Designing a minibinder for a Streptomyces nuclear transport factor 2 family protein

Target sequence: MSSASSSRNLQIVESLYHAYAEADLDSFYKDLSPDLTWIECDGFPTPGVFRNKEEVTDNVFAVLQRDWSHWQYELDHLIDAGDSVVAIGSYRGTHGRTAKSFSARAAHVWHLADGKIIRFEQFADTHPIQSATVA

Starting minibinder: HRMTLEEIYEEAVREADRRGLTLIQAMLLVEILAKANGYDLSVEEKARIRARLKPAVEEIERRR

This is the structural model for those sequences.
């Protein structure tokens, strides 16, 4: 158990959540591996497996911007799991068509190798999110 | 270019006010519109727009 390696991965993930909160997608993506696997869970509005920052922007963030009048992620805390970092937090939003709002707990699992993010896995309480899309 | 960068910024602020967009959503809208209008924004240009956009969105959020 190397405290220096754990600390580096934790700092990388802390930094990307800060960049997201500042709307700085260039900084958000800076440590992605060219061999990325990015998984949005089934039942999320943007489900799928994406391979690079362009696919994530086009198929996740742009879709959420288009369809939701308000869409927010709130980080609660990070769990240092060595080569992985787990983010515990919540999504909140309001659907653009229905005007219904939701709150949903989520976990993000970031897997790193050599200081680069090789895998992102999202897990979310999708029922409140899906319920907000139905008139 | 069909819209200028200033027109794109103004549109993003109007949409944020109308829809209740978060900062990330408003900035994404700027980037989407810029690309659609043929701009290739530098990191520095994005940072300047983001710095301007942040207080505008925060003011909108305070009013809601």
């Amino acid at each position: 158990m190397s405290s220096a390696s754990s600390s580096r991965n934790l700092q990388i993930v802390e930094s990307l959540y800060h960049a997201y909160a500042e709307a700085d997608l260039d900084s958000f993506y800076k440590d992605l591996s060219p061999d990325l696997t990015w998984i949005e869970c089934d039942g999320f509005p943007t489900p799928g497996v994406f391979r690079n920052k362009e696919e994530v922007t086009d198929n996740v963030f742009a879709v959420l911007q288009r369809d939701w009048s308000h869409w927010q992620y709130e980080l609660d805390h990070l769990i240092d799991a060595g080569d992985s970092v787990v983010a515990i937090g919540s999504y909140r939003g309001t659907h653009g068509r229905t005007a219904k709002s939701f709150s949903a707990r989520a976990a993000h699992v970031w897997h790193l190798a050599d200081g680069k993010i090789i895998r992102f896995e999202q897990f979310a309480d999708t029922h409140p999110i899906q319920s907000a899309t139905v008139a | 270019h069909r819209m200028t960068l200033e027109e794109i910024y103004e549109e993003a602020v109007r949409e944020a006010d109308r829809r209740g967009l978060t900062l990330i959503q408003a900035m994404l809208l700027v980037e989407i519109l810029a690309k659609a209008n043929g701009y290739d924004l530098s990191v520095e240009e994005k940072a300047r727009i983001r710095a301007r956009l942040k207080p505008a969105v925060e003011e909108i959020e305070r009013r809601r």

All structures and binding effects described here are computed predictions, not measurements.

How does Glu10Asp/Lys46Arg in the starting binder rate in the prediction: helpful, harmful or neutral?

Result: Helpful, and this candidate becomes the current lead. Position 10, in the binder's first helix, has no steady target contact before or after. In the third helix, Arg46 keeps the salt bridge that lysine made with the target's Asp26, and the binder's Val43 now rests against that aspartate too. Arginine's broad charged tip may suit the carboxylate better, though neither replacement is tested alone.

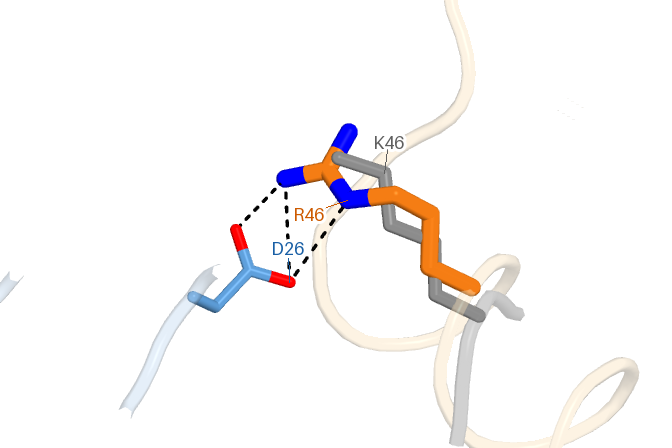
Lys46Arg beside the target's Asp26, with the old side chain in gray, the new one in orange and target residues in blue. The close-ups each come from a single predicted structure, whose polar contacts are dashed; the text counts only contacts that most of the models share.

A basic question: what does Lys35Ala/Arg50Ala do to predicted affinity?

Result: It reduces it sharply, and the candidate has no reliable bound position. Lys35, in the binder's second helix, only grazes the target's Asp58. Arg50, in the third, lies against the target's loop residues Ala23 and Asp24 and forms a salt bridge with the latter. Alanine offers neither reach nor charge, so losing the arginine is the likelier cause.

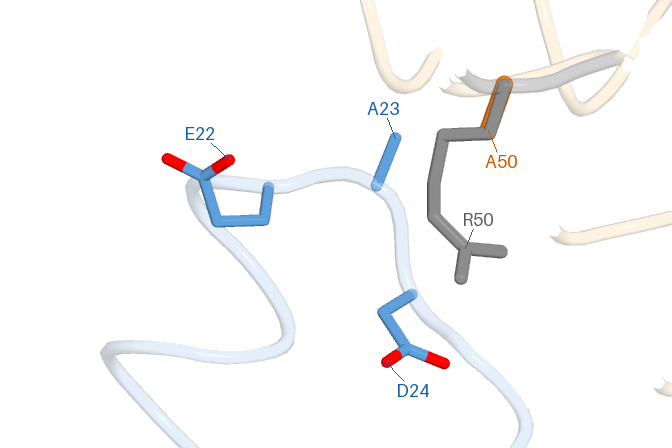
Arg50Ala laid onto the earlier design's pose, near the target's Glu22, Ala23 and Asp24.

Would dropping Leu28Gly/Arg50Ala from the panel mean missing a better binder?

Result: No, predicted binding declines steeply, and the binder cannot be placed with confidence. Besides removing Arg50, this pair strips away a second-helix leucine that sits against the target's Leu25, Phe61 and Gln65. Glycine cannot cover that largely hydrophobic patch and tends to loosen helices, so either replacement could be damaging.

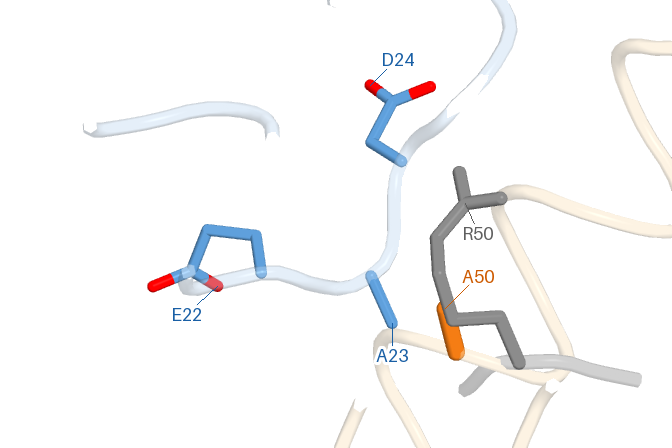
Arg50Ala with the target's Glu22, Ala23 and Asp24.

Is Arg46Ser/Arg50Gln expected to improve, impair or maintain binding?

Result: It likely impairs it severely, leaving no dependable model of the complex. In the current lead, these arginines pair with the target's Asp26 and Asp24, respectively. Serine and glutamine can form hydrogen bonds but carry no charge, which suggests that polarity alone is not enough for this acidic stretch.

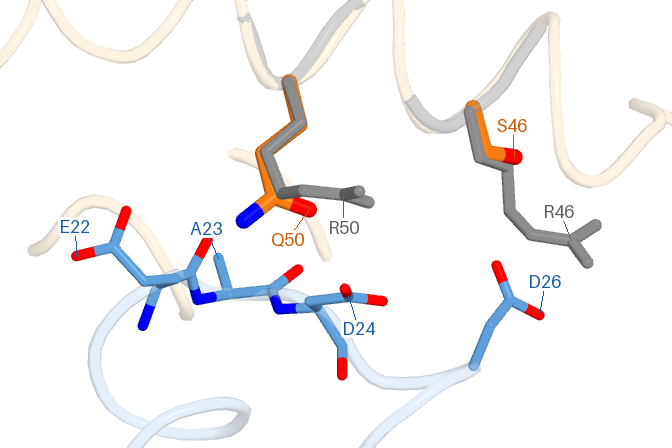
Arg46Ser/Arg50Gln laid onto the earlier design's pose, with the target's Asp24 and Asp26.

Which direction does predicted affinity move with Gln25Leu/Arg50Lys?

Result: Far downward, with no convincing bound arrangement. Gln25, in the binder's second helix, lies against the target's Gln65, His70 and Trp71 and hydrogen-bonds to the backbone of its Trp68 and Trp71. Leucine's side chain cannot make those bonds. Lysine preserves the charge at position 50 but lacks arginine's flat, branched tip, so both replacements remain suspect.

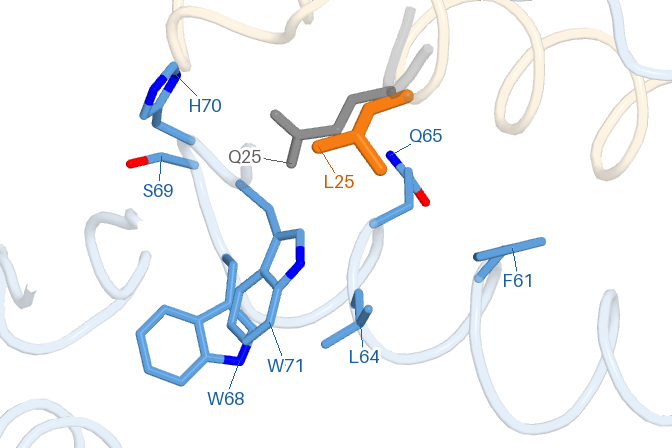
Gln25Leu among the target's Gln65, Trp68, His70 and Trp71.

Does Arg46Leu/Arg50Lys help, hurt or make no difference in the prediction?

Result: It hurts badly, and the binder's placement is again uncertain. Leucine cannot form a salt bridge with the target's Asp26, and a lysine that could in principle pair with its Asp24 does not rescue the complex. Position 46 may need a positive charge, position 50 may need arginine specifically, or both.

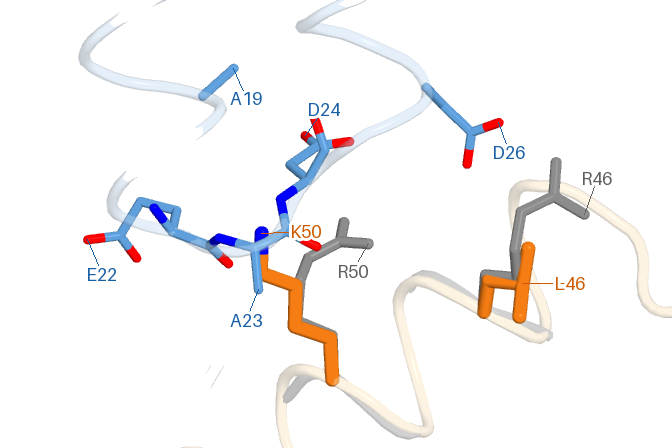
Arg46Leu/Arg50Lys laid onto the earlier design's pose, beside the target's Asp24 and Asp26.

What does Val43Tyr/Lys54His do to computed affinity for the target?

Result: It reduces it greatly, although both third-helix positions stay in contact. Tyr43 rests on the target's Asp26 as valine did, while His54 makes a hydrogen bond to the target's Glu22 where lysine made a salt bridge. Histidine is shorter and mostly uncharged, so it is plausibly a weaker partner for glutamate. Tyrosine's bulk may also contribute.

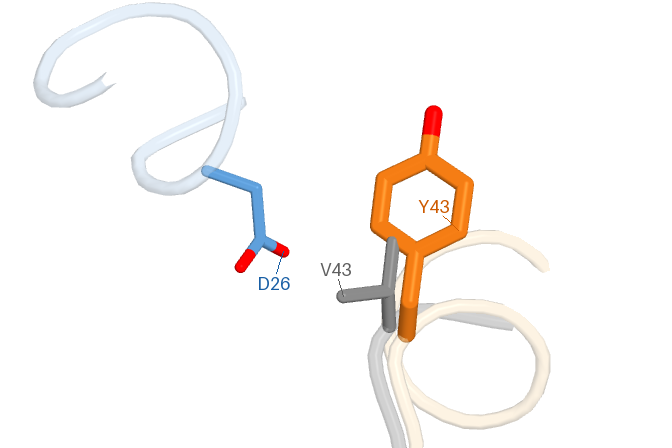
Val43Tyr next to the target's Asp26.

Would leaving out Leu21Ile/Ile24Val mean overlooking a stronger binder?

Result: No, it is predicted to bind much more weakly. In the loop before the binder's second helix, Ile21 only brushes the target's Ser69, where leucine sat firmly. Within that helix, the smaller Val24 still meets the target's Tyr20 and Ala23 but no longer reaches its Leu25. The binder's Thr22 also loses its hydrogen bond to the backbone of the target's Trp71. These conservative replacements seem to disturb a close fit.

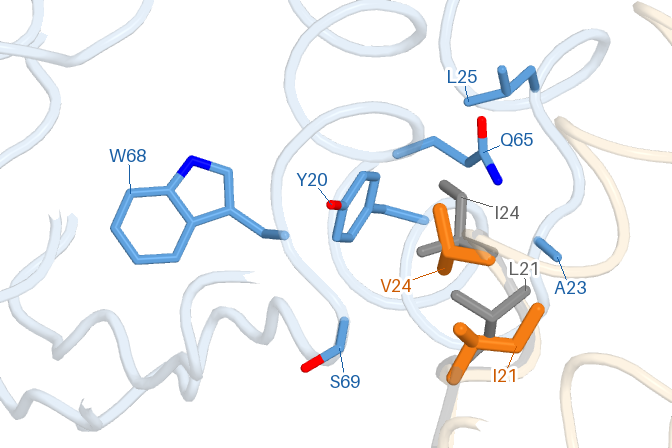
Leu21Ile/Ile24Val with the target's Tyr20, Ala23, Leu25 and Ser69.

Should Leu23Phe/Leu29Met be expected to improve, impair or maintain binding?

Result: It likely improves it, and both replacements pass into the current lead. These second-helix positions keep their partners: Phe23 lies on the target's Glu22 and Ala23, and Met29 on its Gln65. A broader ring or a more flexible chain might fit those surfaces more closely, but the contacts themselves do not explain the gain.

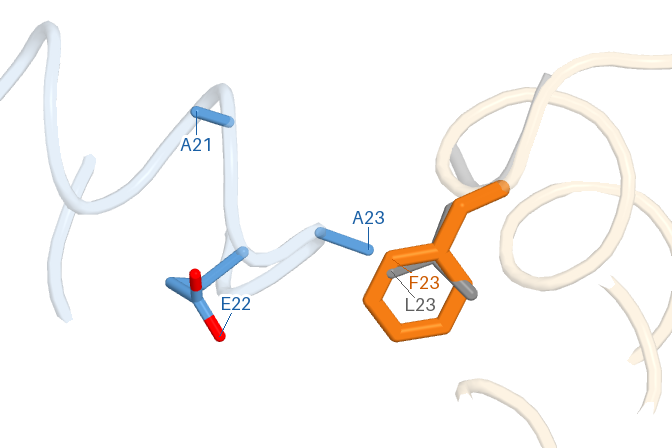
Leu23Phe alongside the target's Ala21, Glu22 and Ala23.

Which way does modelled affinity go with Phe23Arg/Leu28Met?

Result: It stays about level, so the current lead stands. Arg23 adds a salt bridge and a backbone hydrogen bond with the target's Glu22 but gives up contact with its Ala23, as does the binder's Met27. Met28 retains the target's Phe61 and Gln65 and extends to its Thr57 and Ala62. The gains and losses may cancel.

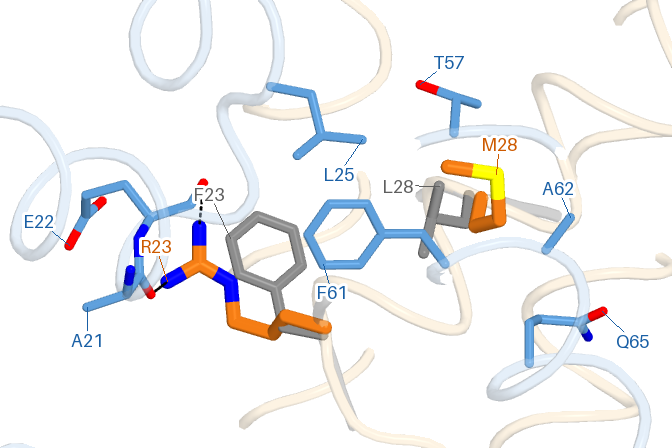
Phe23Arg/Leu28Met with the target's Glu22, Thr57, Phe61, Ala62 and Gln65.

How does Leu21His/Glu31Leu rate for predicted binding: helpful, harmful or neutral?

Result: Helpful, and this candidate takes over as the current lead. His21 keeps the backbone-to-backbone hydrogen bond with Ser69 in the target's strand and also rests against that residue. In the second helix, Leu31 lightly touches the target's Leu25, whereas glutamate had no steady contact. Removing a negative charge near a hydrophobic side chain and an acidic stretch may be favorable, though the credit cannot be divided. The gain comes despite the binder's Arg19 losing a hydrogen bond to the backbone of the target's Gln65, and Met29 losing contact with the same residue.

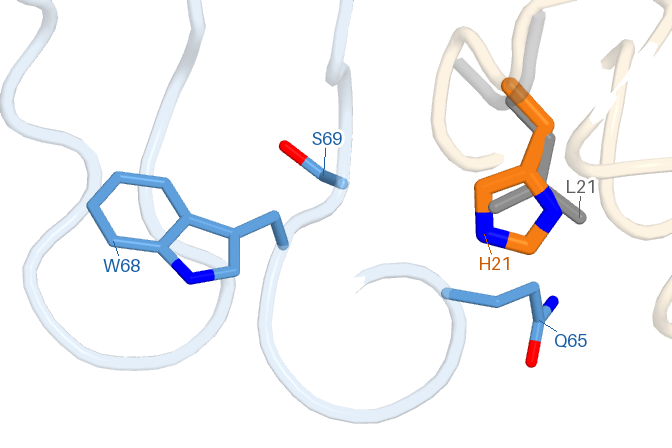
Leu21His near the target's Gln65, Trp68 and Ser69.

What effect does Leu31Met/Val43Ser have on predicted affinity?

Result: It leaves it roughly alone, and neither replacement is kept. Met31 settles more fully against the target's Leu25, but the binder's Ile24 loses that same contact. The small Ser43 only skims the target's Asp26. Packing appears to be redistributed with little net benefit.

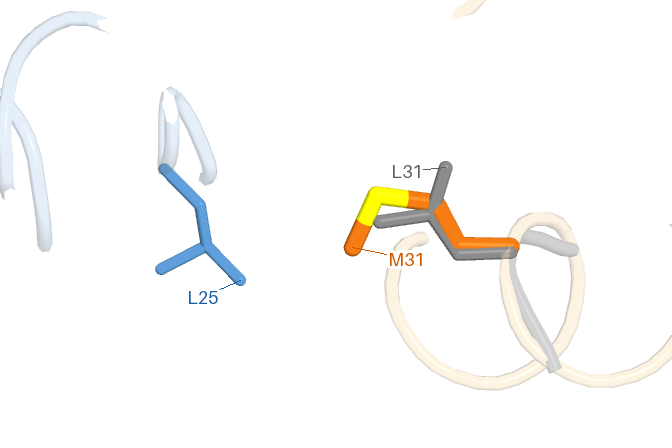
Leu31Met beside the target's Leu25.

If Gln25Asp/Met27Tyr were dropped from the panel, would a better binder be missed?

Result: No, computed binding falls a long way. Asp25 touches only the target's Gln65, losing glutamine's contact with His70 and Trp71 and its hydrogen bonds to the target backbone. The binder's Thr22 also lets go of the target's Trp71 backbone, and Val43 leaves the target's Asp26. A new hydrogen bond from the binder's Arg19 to the backbone of the target's Arg66 does not compensate. Since Tyr27 meets the target's Ala23 as methionine did, suspicion falls on aspartate, which is shorter than glutamine and has no amide to donate hydrogen bonds.

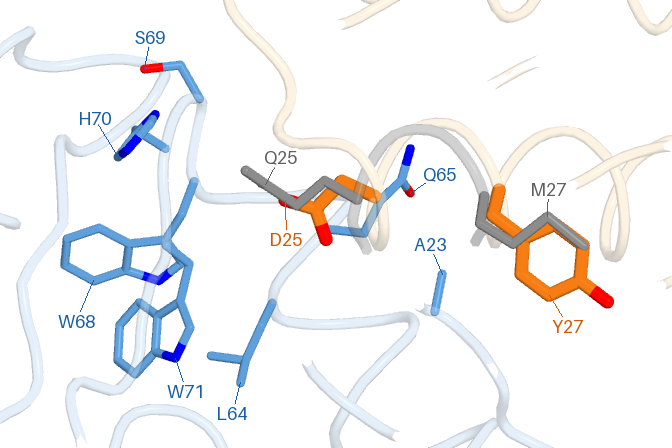
Gln25Asp/Met27Tyr with the target's Ala23, Gln65, Trp68, His70 and Trp71.

Is Val43Thr/Lys54Met predicted to improve, impair or maintain binding?

Result: It likely impairs it. Threonine, similar in shape to valine, stays against the target's Asp26. Uncharged Met54, however, loses the salt bridge to the target's Glu22 and finds no other steady contact. Together with the histidine candidate, this suggests that a positive charge matters at position 54.

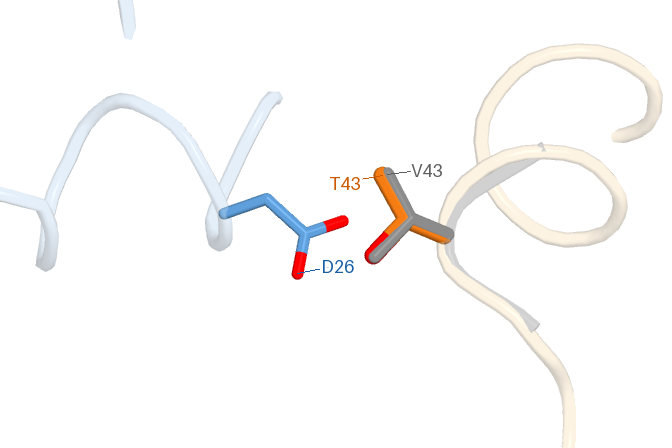
Val43Thr against the target's Asp26.

In which direction does Gly20Ser/Arg50Glu shift predicted affinity?

Result: Steeply downward, with no trustworthy bound position. In the current lead, the backbone of the loop residue Gly20 hydrogen-bonds to the target's His70, and serine may not adopt the same turn as easily. Glutamate at position 50 would put a negative charge opposite the target's Asp24, probably turning attraction into repulsion.

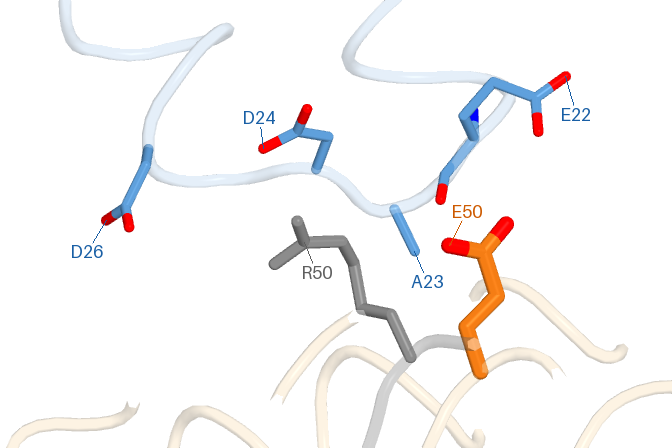
Arg50Glu near the target's Glu22, Asp24 and Asp26.

Does His21Asn/Arg50Leu help, hurt or leave binding unchanged in the prediction?

Result: It hurts greatly, and no bound arrangement is well supported. Asparagine could in principle keep the backbone bond to the target's Ser69, though it lacks histidine's ring for packing. Leucine cannot pair with the target's Asp24. Every candidate lacking Arg50 loses its reliable placement, which strongly implicates this residue, although each also carries another replacement.

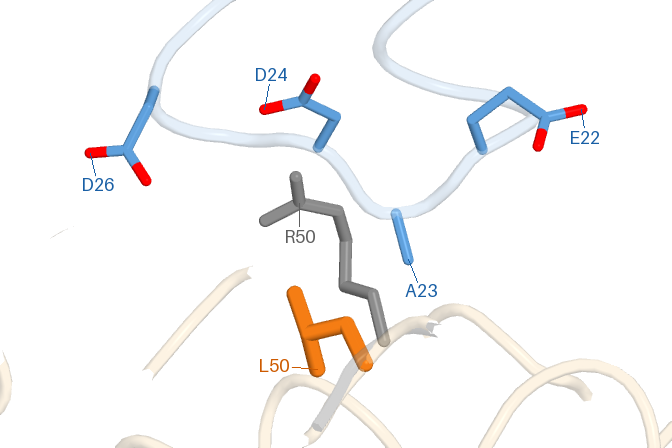
Arg50Leu laid onto the earlier design's pose, with the target's Ala23 and Asp24.

The best design overall carries Glu10Asp/Leu21His/Leu23Phe/Leu29Met/Glu31Leu/Lys46Arg. It is predicted to bind far better than the starting design, and its interface is modelled with confidence.

Final sequence: HRMTLEEIYDEAVREADRRGHTFIQAMLMVLILAKANGYDLSVEERARIRARLKPAVEEIERRR

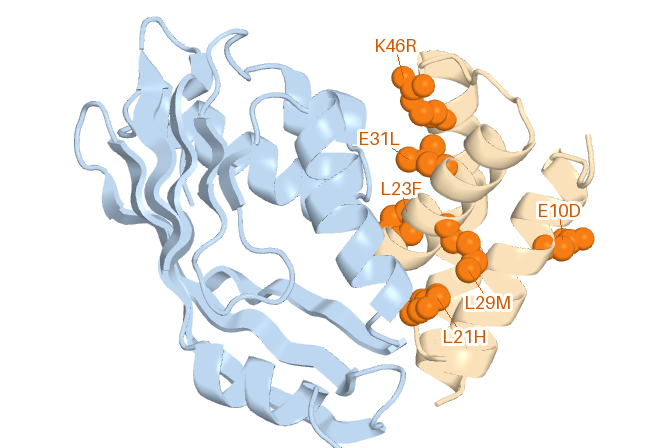
The final complex, with the target in pale blue, the binder in pale orange and side chains that differ from the start as orange spheres.

The predictions favor a binder whose third helix answers the target's acidic residues with positive charges: Arg50 for Asp24 above all, Arg46 for Asp26 and Lys54 for Glu22. Along the target's strand from Ser69 to Trp71, they favor the binder's Gly20, His21 and Thr22 loop, together with Gln25, whose amide reaches the target backbone.

In the second helix, the predictions favor hydrophobic side chains: Phe23 and Met27 over the target's Ala23, Ile24 against its Tyr20 and Leu25, Leu28 on its Phe61, and Ile32 on its Ala62. There appears to be room for arginine at binder position 23, methionine at 28 or 31, and serine at 43, at least in the pairs tried. They argue against replacing Arg50, even with lysine, removing the charge at 46 or 54, giving up Gln25, or shrinking the side chains at 24 and 28, though all of these lessons come from paired replacements.